# Editing a minibinder against a TetR/AcrR family regulator

The target is a TetR/AcrR family transcriptional regulator from Actinomycetes. The site is a mostly helical surface, with aromatic side chains in one region and a more polar stretch of helix and loop alongside. The binder is an 88-residue, three-helix miniprotein.

Target sequence: MSANDTSTPRRTIGRPGPAEDGRLAILEAAGRAFASRGYLATSIDAIADELGATKGRVYHYYRGKAEIFLDVVVSGMIELIEEIAPLASGSGTPPERMYAMAHRHAELMMIHHGPQRVSVQAVEMRTVPEIRVHSDLLDEVLELRRRYERLFVATVEQGIETGDFDVLDAGLAVKSALGSLNWIPIWYSPDRSETDDVPRVAAAFATFIVNGLRKRS

Starting binder: GFDPKKYFSEYLAELRKNVEGDPELRKLMSKLLDEEMEDQELVMENLKKQAKKSDDGNDELRKEFLNFAEFMRKEYAEFDKELKELMQ

Modelled complex:
């Protein structure tokens, strides 16, 4: 760390320093590799290939694949929260805010630049021994996920209070809604994606989610 | 191009390999699979009910997603069955 990198707070991530630029490039390349092959099938060689660099460049920043993966997940979760939090606290009724949140989440799963798509697929984090030894990073991921879920839960609870939504358990309803959205990266092929298709699919999933929450006749 | 069913099957093959020979990981994996399948059932039930009741212009997309969700659920169920048999 140079003197010019004097403890810049993470809240300024949008303008990172030179060392952070190198790390972000690896995270974006790793995100693409993990999204296309999954954690277990992705090698350090595959990440270097995505970056257009040697393995040495990757190892300059990271000791191994598990550390890279967890950093991708953390980065992706932070970006999801930054995108969705303003919508959760924005104008509109609870159904309108839930629609906007679900729509934007679905878009990020389809047109994403790496980390966000990977950050929602985390069964590996709890079962792969090499990942599990990074307990501090895992705790950070779990806390970020709880923060993200709370944005949706709060919106559902507000809709129950206004009478717009009819669900008995807001937490369970949100798990179901996020479950459907978080499968998009597995199901929706980047190769078949066209730009006009992304808005249509995002609108459809947002509709599915809001309809699942509304009062029935 | 990309084949989501092949991708998912290969992903599960790697997970099977990863928990092989580790009873505690197999137990944890079975718990996680049960949770995933419960969530999947809620999503699928909701989408099927919507298909019967409304014409929101999304029938083909809903059907495509349901077909893939059912594929994943069956794959998870087979993996979980294997894990539960090994734990006996």

Every structure and outcome here is computed, and none has been confirmed by experiment.

At the start, binder helix 1 runs past target R37, L40 and E124, helix 2 stretches from T127 to F208, and helix 3 covers W183 and W187. Each trial edits the current lead, meaning the best design so far, and is compared with it. Edited positions always belong to the binder.

## Trial 1: Y7E + L15F + L47Q + L61E

Binder Y7 rests against target R37 and I186, L15 against L40, L47 against F208, and L61 against W187 and V201. This variant probably binds the target far worse.

It has no reliable placement on the target, so there are no new contacts to read. Making three hydrophobic contact residues polar or charged plausibly strips away packing, but the edits cannot be judged separately here.

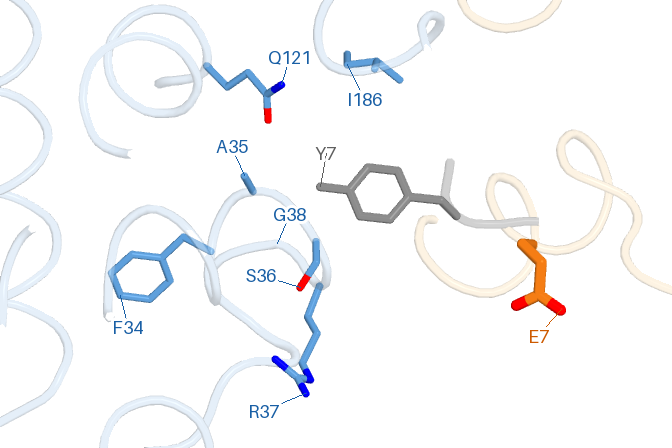
Y7E overlaid on the earlier design's pose near target R37, Q121 and I186, with the old side chain gray, the new one orange and target residues blue. Dashes in these pictures mark polar contacts in a single prediction; only those that persist from model to model count as bonds in the text.

## Trial 2: L47A

Binder L47, in helix 2, lies against the ring of target F208. According to the prediction, L47A makes the binder much worse at holding the target.

The complex no longer settles into a trustworthy arrangement. Alanine's methyl group has little of leucine's reach, so the likely cost is leaving F208 partly uncovered.

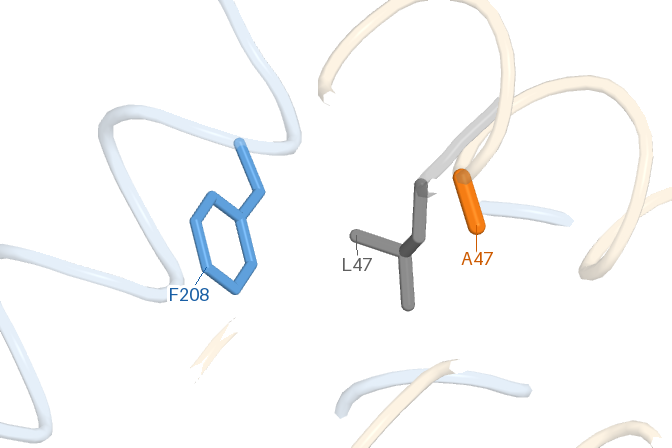
L47A beside target F208.

## Trial 3: E64Y

Binder E64, in helix 3, leans on target W187 and forms a salt bridge with R192. With E64Y, the binder is predicted to bind far more weakly than the current lead.

No dependable binding mode emerges. A ring beside a tryptophan can look attractive, but tyrosine gives up the charge that pairs with R192 and may be too bulky for the spot.

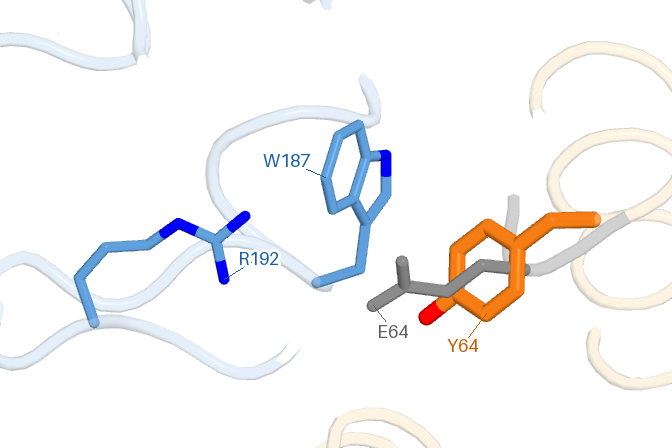
E64Y with target W187 and R192.

## Trial 4: Y11R + V43I + L47A + E64D

Binder Y11 contacts target E124, and V43 sits against S176 and S180. L47 covers F208, while E64 meets W187 and R192. Under these edits, the interface is expected to become much weaker.

The variant's position on the target is uncertain. L47A does comparable damage alone, so this result says little about the other three edits.

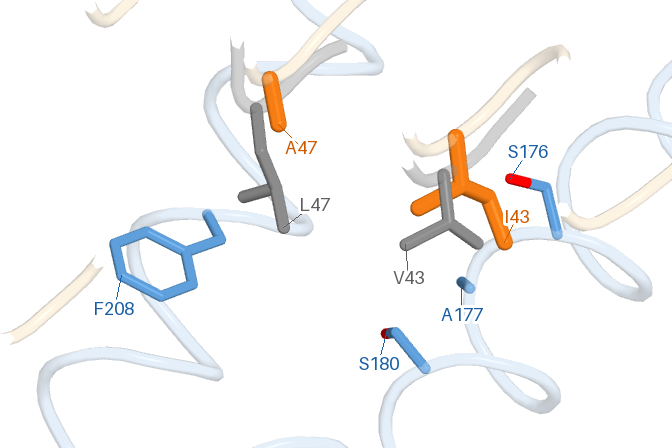
V43I + L47A overlaid on the earlier design's pose, with target S176, S180 and F208.

## Trial 5: Y11F

Binder Y11, in helix 1, lies against target E124. The Y11F variant probably binds the target far worse.

Removing just a hydroxyl leaves the binder without a convincing fit. Y11 shows no hydrogen bond in the starting model, so the contacts do not explain an effect this large. Possibly a purely hydrophobic ring is a poor neighbor for the E124 carboxylate.

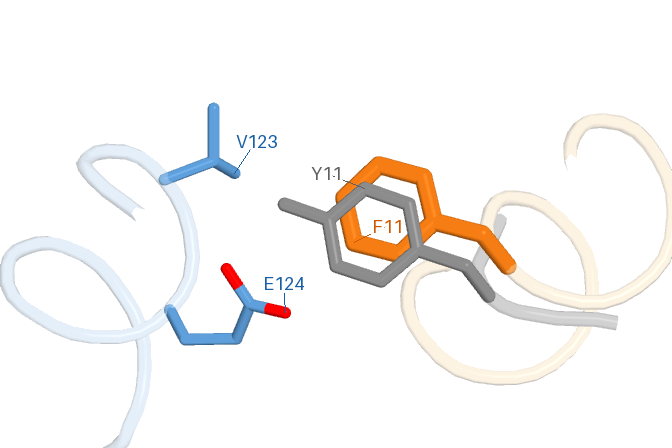
Y11F beside target V123 and E124.

## Trial 6: L61Y

Binder L61, in helix 3, nestles against target W187 and V201. According to the prediction, L61Y leaves the binder far less able to hold the target.

Its placement cannot be trusted. Tyrosine is longer, flatter and more polar than leucine, and it may not fit a space suited to a compact aliphatic group. The starting design remains the current lead.

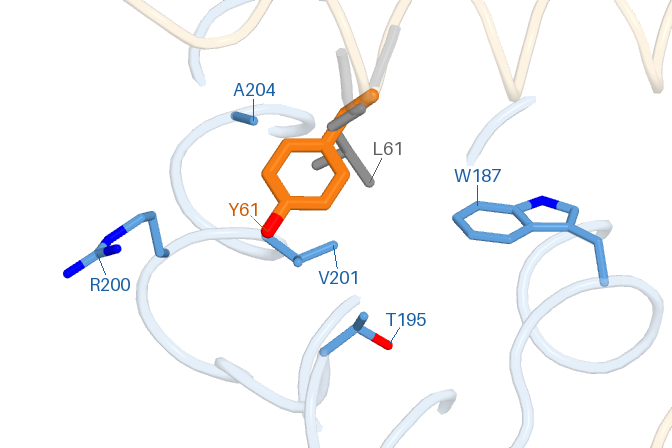
L61Y among target W187, R200, V201 and A204.

## Trial 7: F8A + N18D + R62K + A69I

Binder F8 only grazes target I186, and N18 hydrogen-bonds to the backbone of T127. R62 lies along F208, and A69 sits against W183. This combination is computed to bind far more weakly than the current lead.

No credible complex results. Aspartate cannot donate a hydrogen bond as asparagine can, isoleucine could crowd W183, and losing F8 might loosen the binder's own fold. None of these possibilities is tested alone.

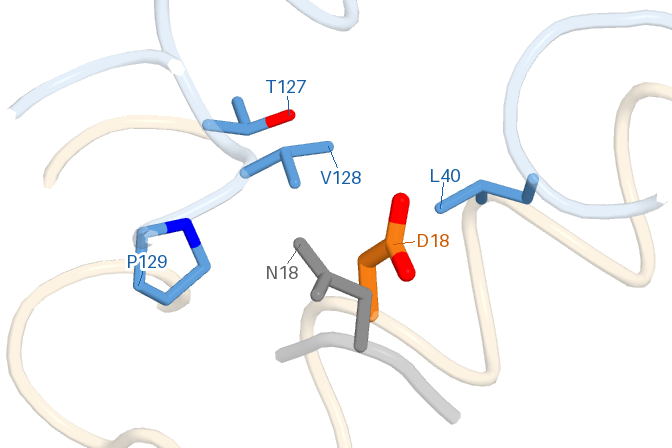
N18D overlaid on the earlier design's pose near target T127, V128 and P129.

## Trial 8: L47E

Binder L47 is still the leucine against target F208. Under L47E, the modelled interface becomes weaker.

E47 makes only glancing contact with F208. Elsewhere, binder F2 now meets target R117, Y7 hydrogen-bonds to Q121 and L15 reaches E124, but these gains do not compensate. Together with L47A, this suggests that the position needs both reach and hydrophobic character. Glutamate's longer chain may explain why it costs less than alanine.

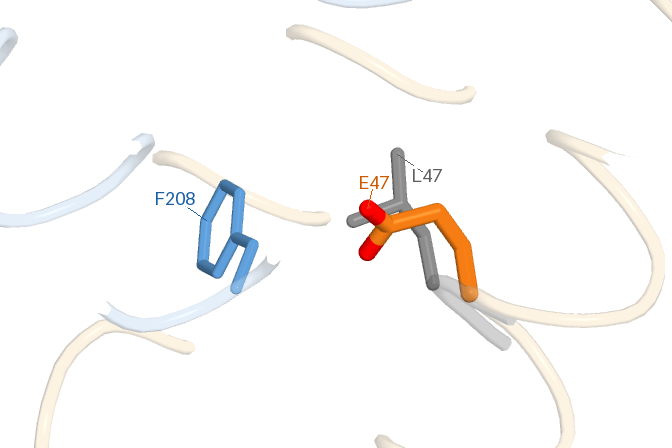
L47E beside target F208.

## Trial 9: Y11R

Binder Y11 rests against the acidic target residue E124. The Y11R variant probably binds the target better.

R11 forms a salt bridge with E124. Binder Y7 also gains a hydrogen bond to the backbone of target A35, and K53 comes against R216. Arginine, tyrosine and phenylalanine rank in that order here, which suggests that these surroundings favor a polar tip able to donate hydrogen bonds. The same edit is present in trial 4, where L47A could have masked it. Y11R becomes the current lead.

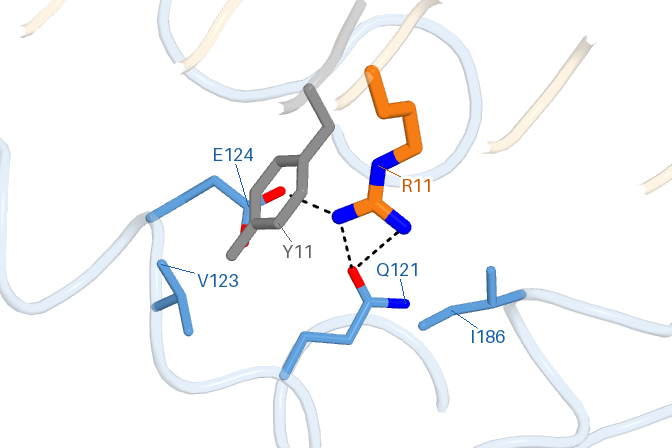
Y11R with target Q121, V123, E124 and I186.

## Trial 10: L25W + L42D + D56E + A69E

Binder L25 contacts target T127 and P129, L42 touches S176, the loop residue D56 meets T207, and A69 faces W183. According to the prediction, these edits make the binder much worse at holding the target.

The variant finds no well-defined seat. New negative charges at packing positions 42 and 69 could be costly, as could a large indole at 25, but their effects cannot be separated.

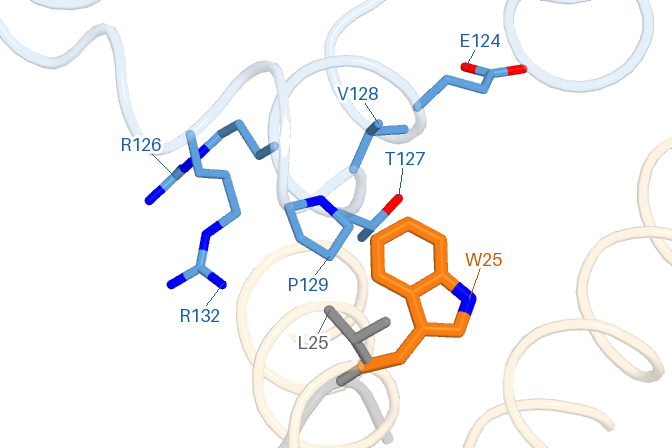
L25W overlaid on the earlier design's pose near target T127, P129 and R132.

## Trial 11: M29Q

Binder M29, in helix 2, lies against target V123 and T127. With M29Q, the binder is predicted to bind more strongly than the current lead.

Q29 keeps the T127 contact and loses the one with V123, so the contacts alone do not account for the gain. An amide of similar length may suit the threonine's polar surroundings better than methionine does. The current lead now carries Y11R + M29Q.

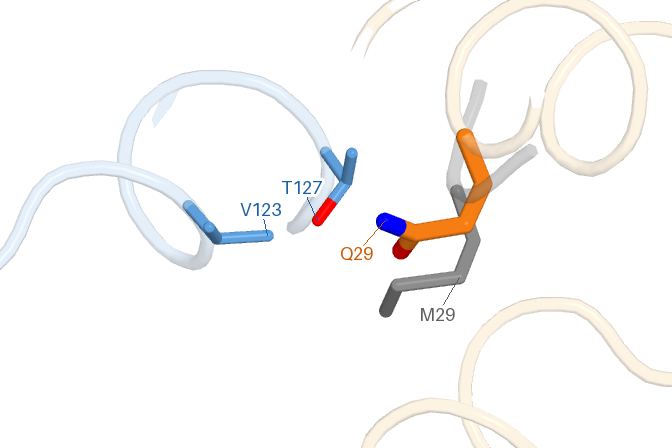
M29Q beside target V123 and T127.

## Trial 12: Y7S + F8Y + E14W + E36I

Binder Y7 hydrogen-bonds to the backbone of target A35 and touches S36 and I186. F8 also meets I186, E14 lies against L40 and A41, and E36 hydrogen-bonds to W183. Under these edits, the interface is expected to weaken sharply.

The model cannot place this variant with confidence. Serine is probably too short to keep the contacts of Y7, although any of the other edits could contribute.

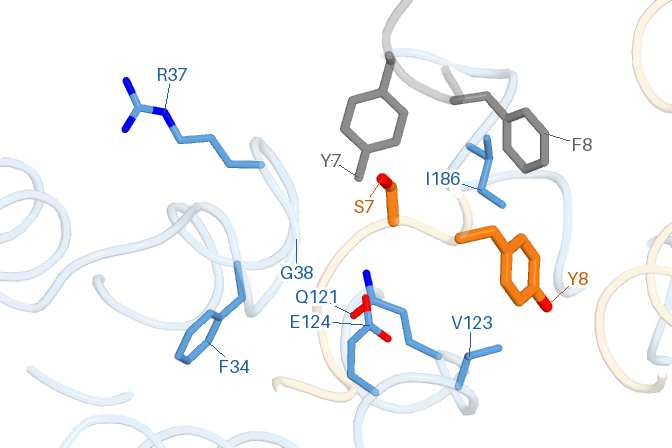
Y7S + F8Y overlaid on the earlier design's pose near target R37, Q121 and I186.

## Trial 13: K49R

Binder K49, in helix 2, has no consistent contact with the target in the current lead. The K49R variant probably binds about equally well.

R49 just brushes target G212, while binder D56 loses its contact with T207. Exchanging one positive side chain for another at the rim seems to matter little, and the edit is not kept.

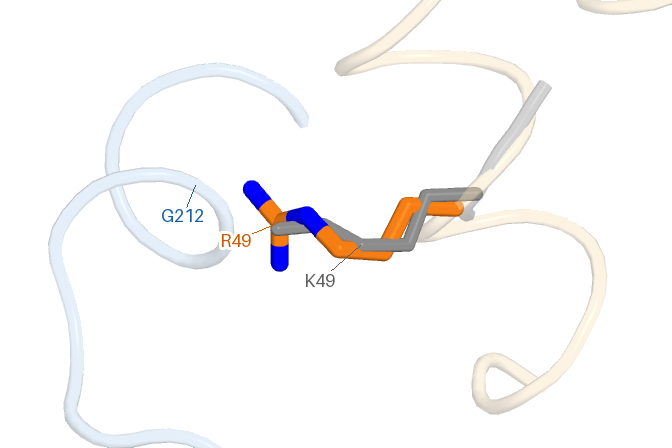
K49R near target G212.

## Trial 14: F2Y + Y7W + L28E + E36K

Binder F2, in the N-terminal loop, touches target S189. Y7 hydrogen-bonds to the A35 backbone and contacts S36 and I186. L28 rests on T127, and E36 hydrogen-bonds to W183. According to the prediction, these edits make the binder better at holding the target.

Y2 hydrogen-bonds to R117 and the I186 backbone, and fits against R117, I186, Y188, S189 and P190. W7 keeps the A35 hydrogen bond and spreads across R117, Q121 and I186. E28 stays on T127 and adds a salt bridge to R132, whereas K36 gives up the W183 bond and only skims E124.

Aromatic rings bearing hydrogen-bond donors plausibly suit this mixed polar and hydrophobic patch, and an acid complements R132. No edit can be credited individually, and all four enter the current lead.

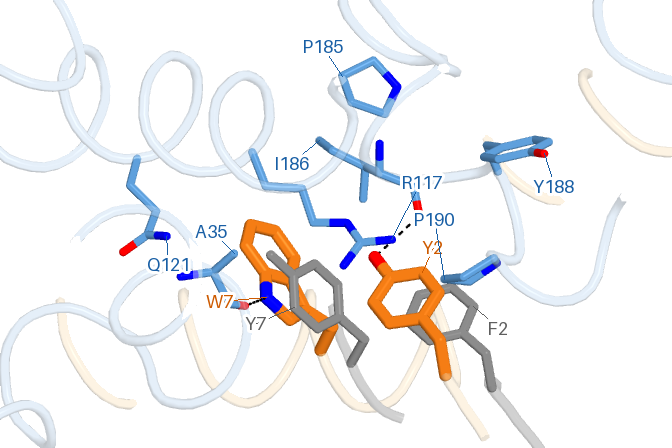
F2Y + Y7W with target A35, R117, Q121, I186, Y188 and P190.

## Trial 15: K49R

In the updated lead, binder K49 still has no lasting partner on the target. The K49R variant is computed to bind about as strongly as the current lead.

R49 finds no lasting partner either. Similar results in two backgrounds suggest that this position lies outside the working interface, and the lysine stays.

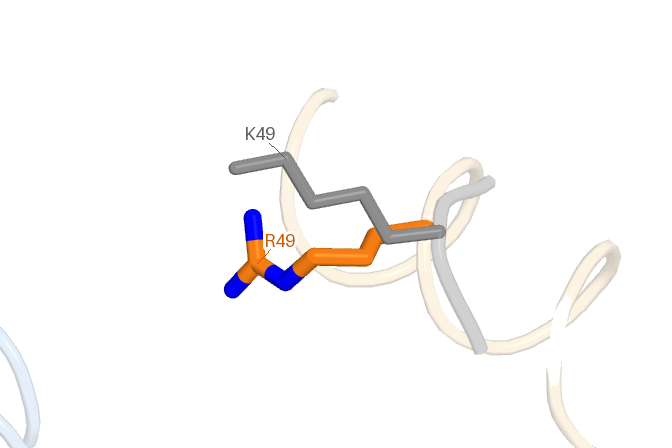
K49R, with no target residue close enough to be drawn.

## Trial 16: D39M

Binder D39, in helix 2, lies against target K175 and forms a salt bridge with it. Under D39M, the predicted interface becomes neither noticeably stronger nor weaker.

M39 still touches K175 but cannot pair with its charge. Binder Y2 also loses contact with target P190, and Q29 with T127. Hydrophobic contact with the lysine's chain may offset the salt bridge, or the bridge may be worth little. The edit is not carried forward.

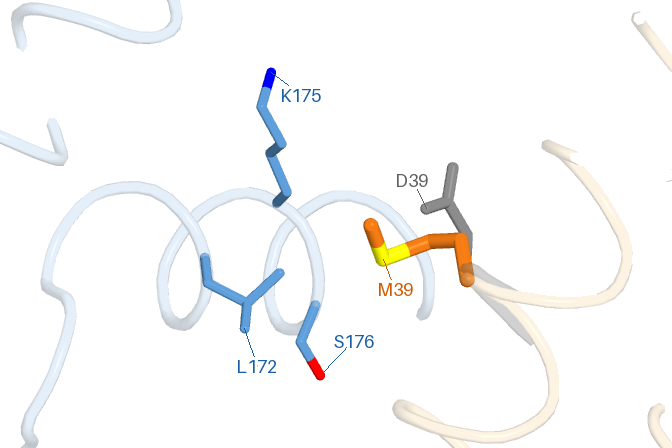
D39M with target L172, K175 and S176.

## The resulting design

The best design overall comes from trial 14 and carries F2Y + Y7W + Y11R + L28E + M29Q + E36K. It is predicted to bind far better than the start, with a confidently modelled interface.

Final binder: GYDPKKWFSERLAELRKNVEGDPELRKEQSKLLDEKMEDQELVMENLKKQAKKSDDGNDELRKEFLNFAEFMRKEYAEFDKELKELMQ

Some contacts shift along the way. Binder R11 now hydrogen-bonds to the backbone of target R37 and lies against G38 and Q121, so its E124 salt bridge is not a fixed feature. Q29 now hydrogen-bonds to T127, and binder Y76 to E124.

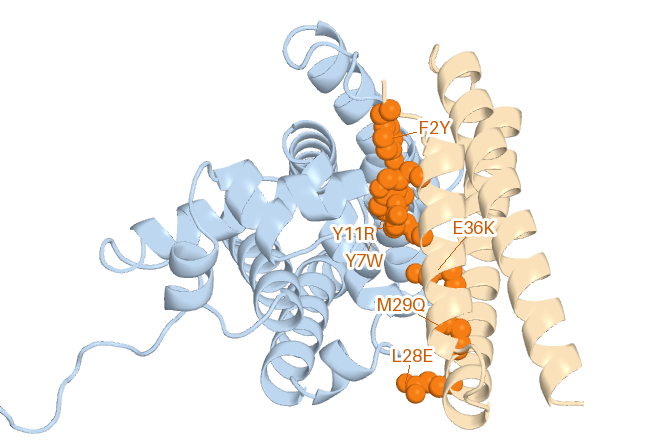
The whole final complex, with the target pale blue, the binder pale orange and side chains that differ from the start shown as orange spheres.

## What this target wants from a binder

The predictions favor keeping the target's aromatic surface closely covered. That means leucine at binder 47 against F208, leucine at 61 against W187 and V201, and glutamate at 64 beside W187 and R192. Binder V43, F65, F68, A69 and M72 also pack around W183 and W187, though none is tested alone.

On the more polar side, the predictions favor hydrogen-bonding side chains, namely arginine at binder 11 and glutamine at 29. Tyrosine at 2 and tryptophan at 7 near target R117 and I186, plus glutamate at 28 facing R132, are supported only as a group with K36. Position 49 accepts lysine or arginine, and 39 accepts aspartate or methionine.

The modelled results argue against shrinking L47 or making it acidic, placing tyrosine at 61 or 64, and using phenylalanine at 11.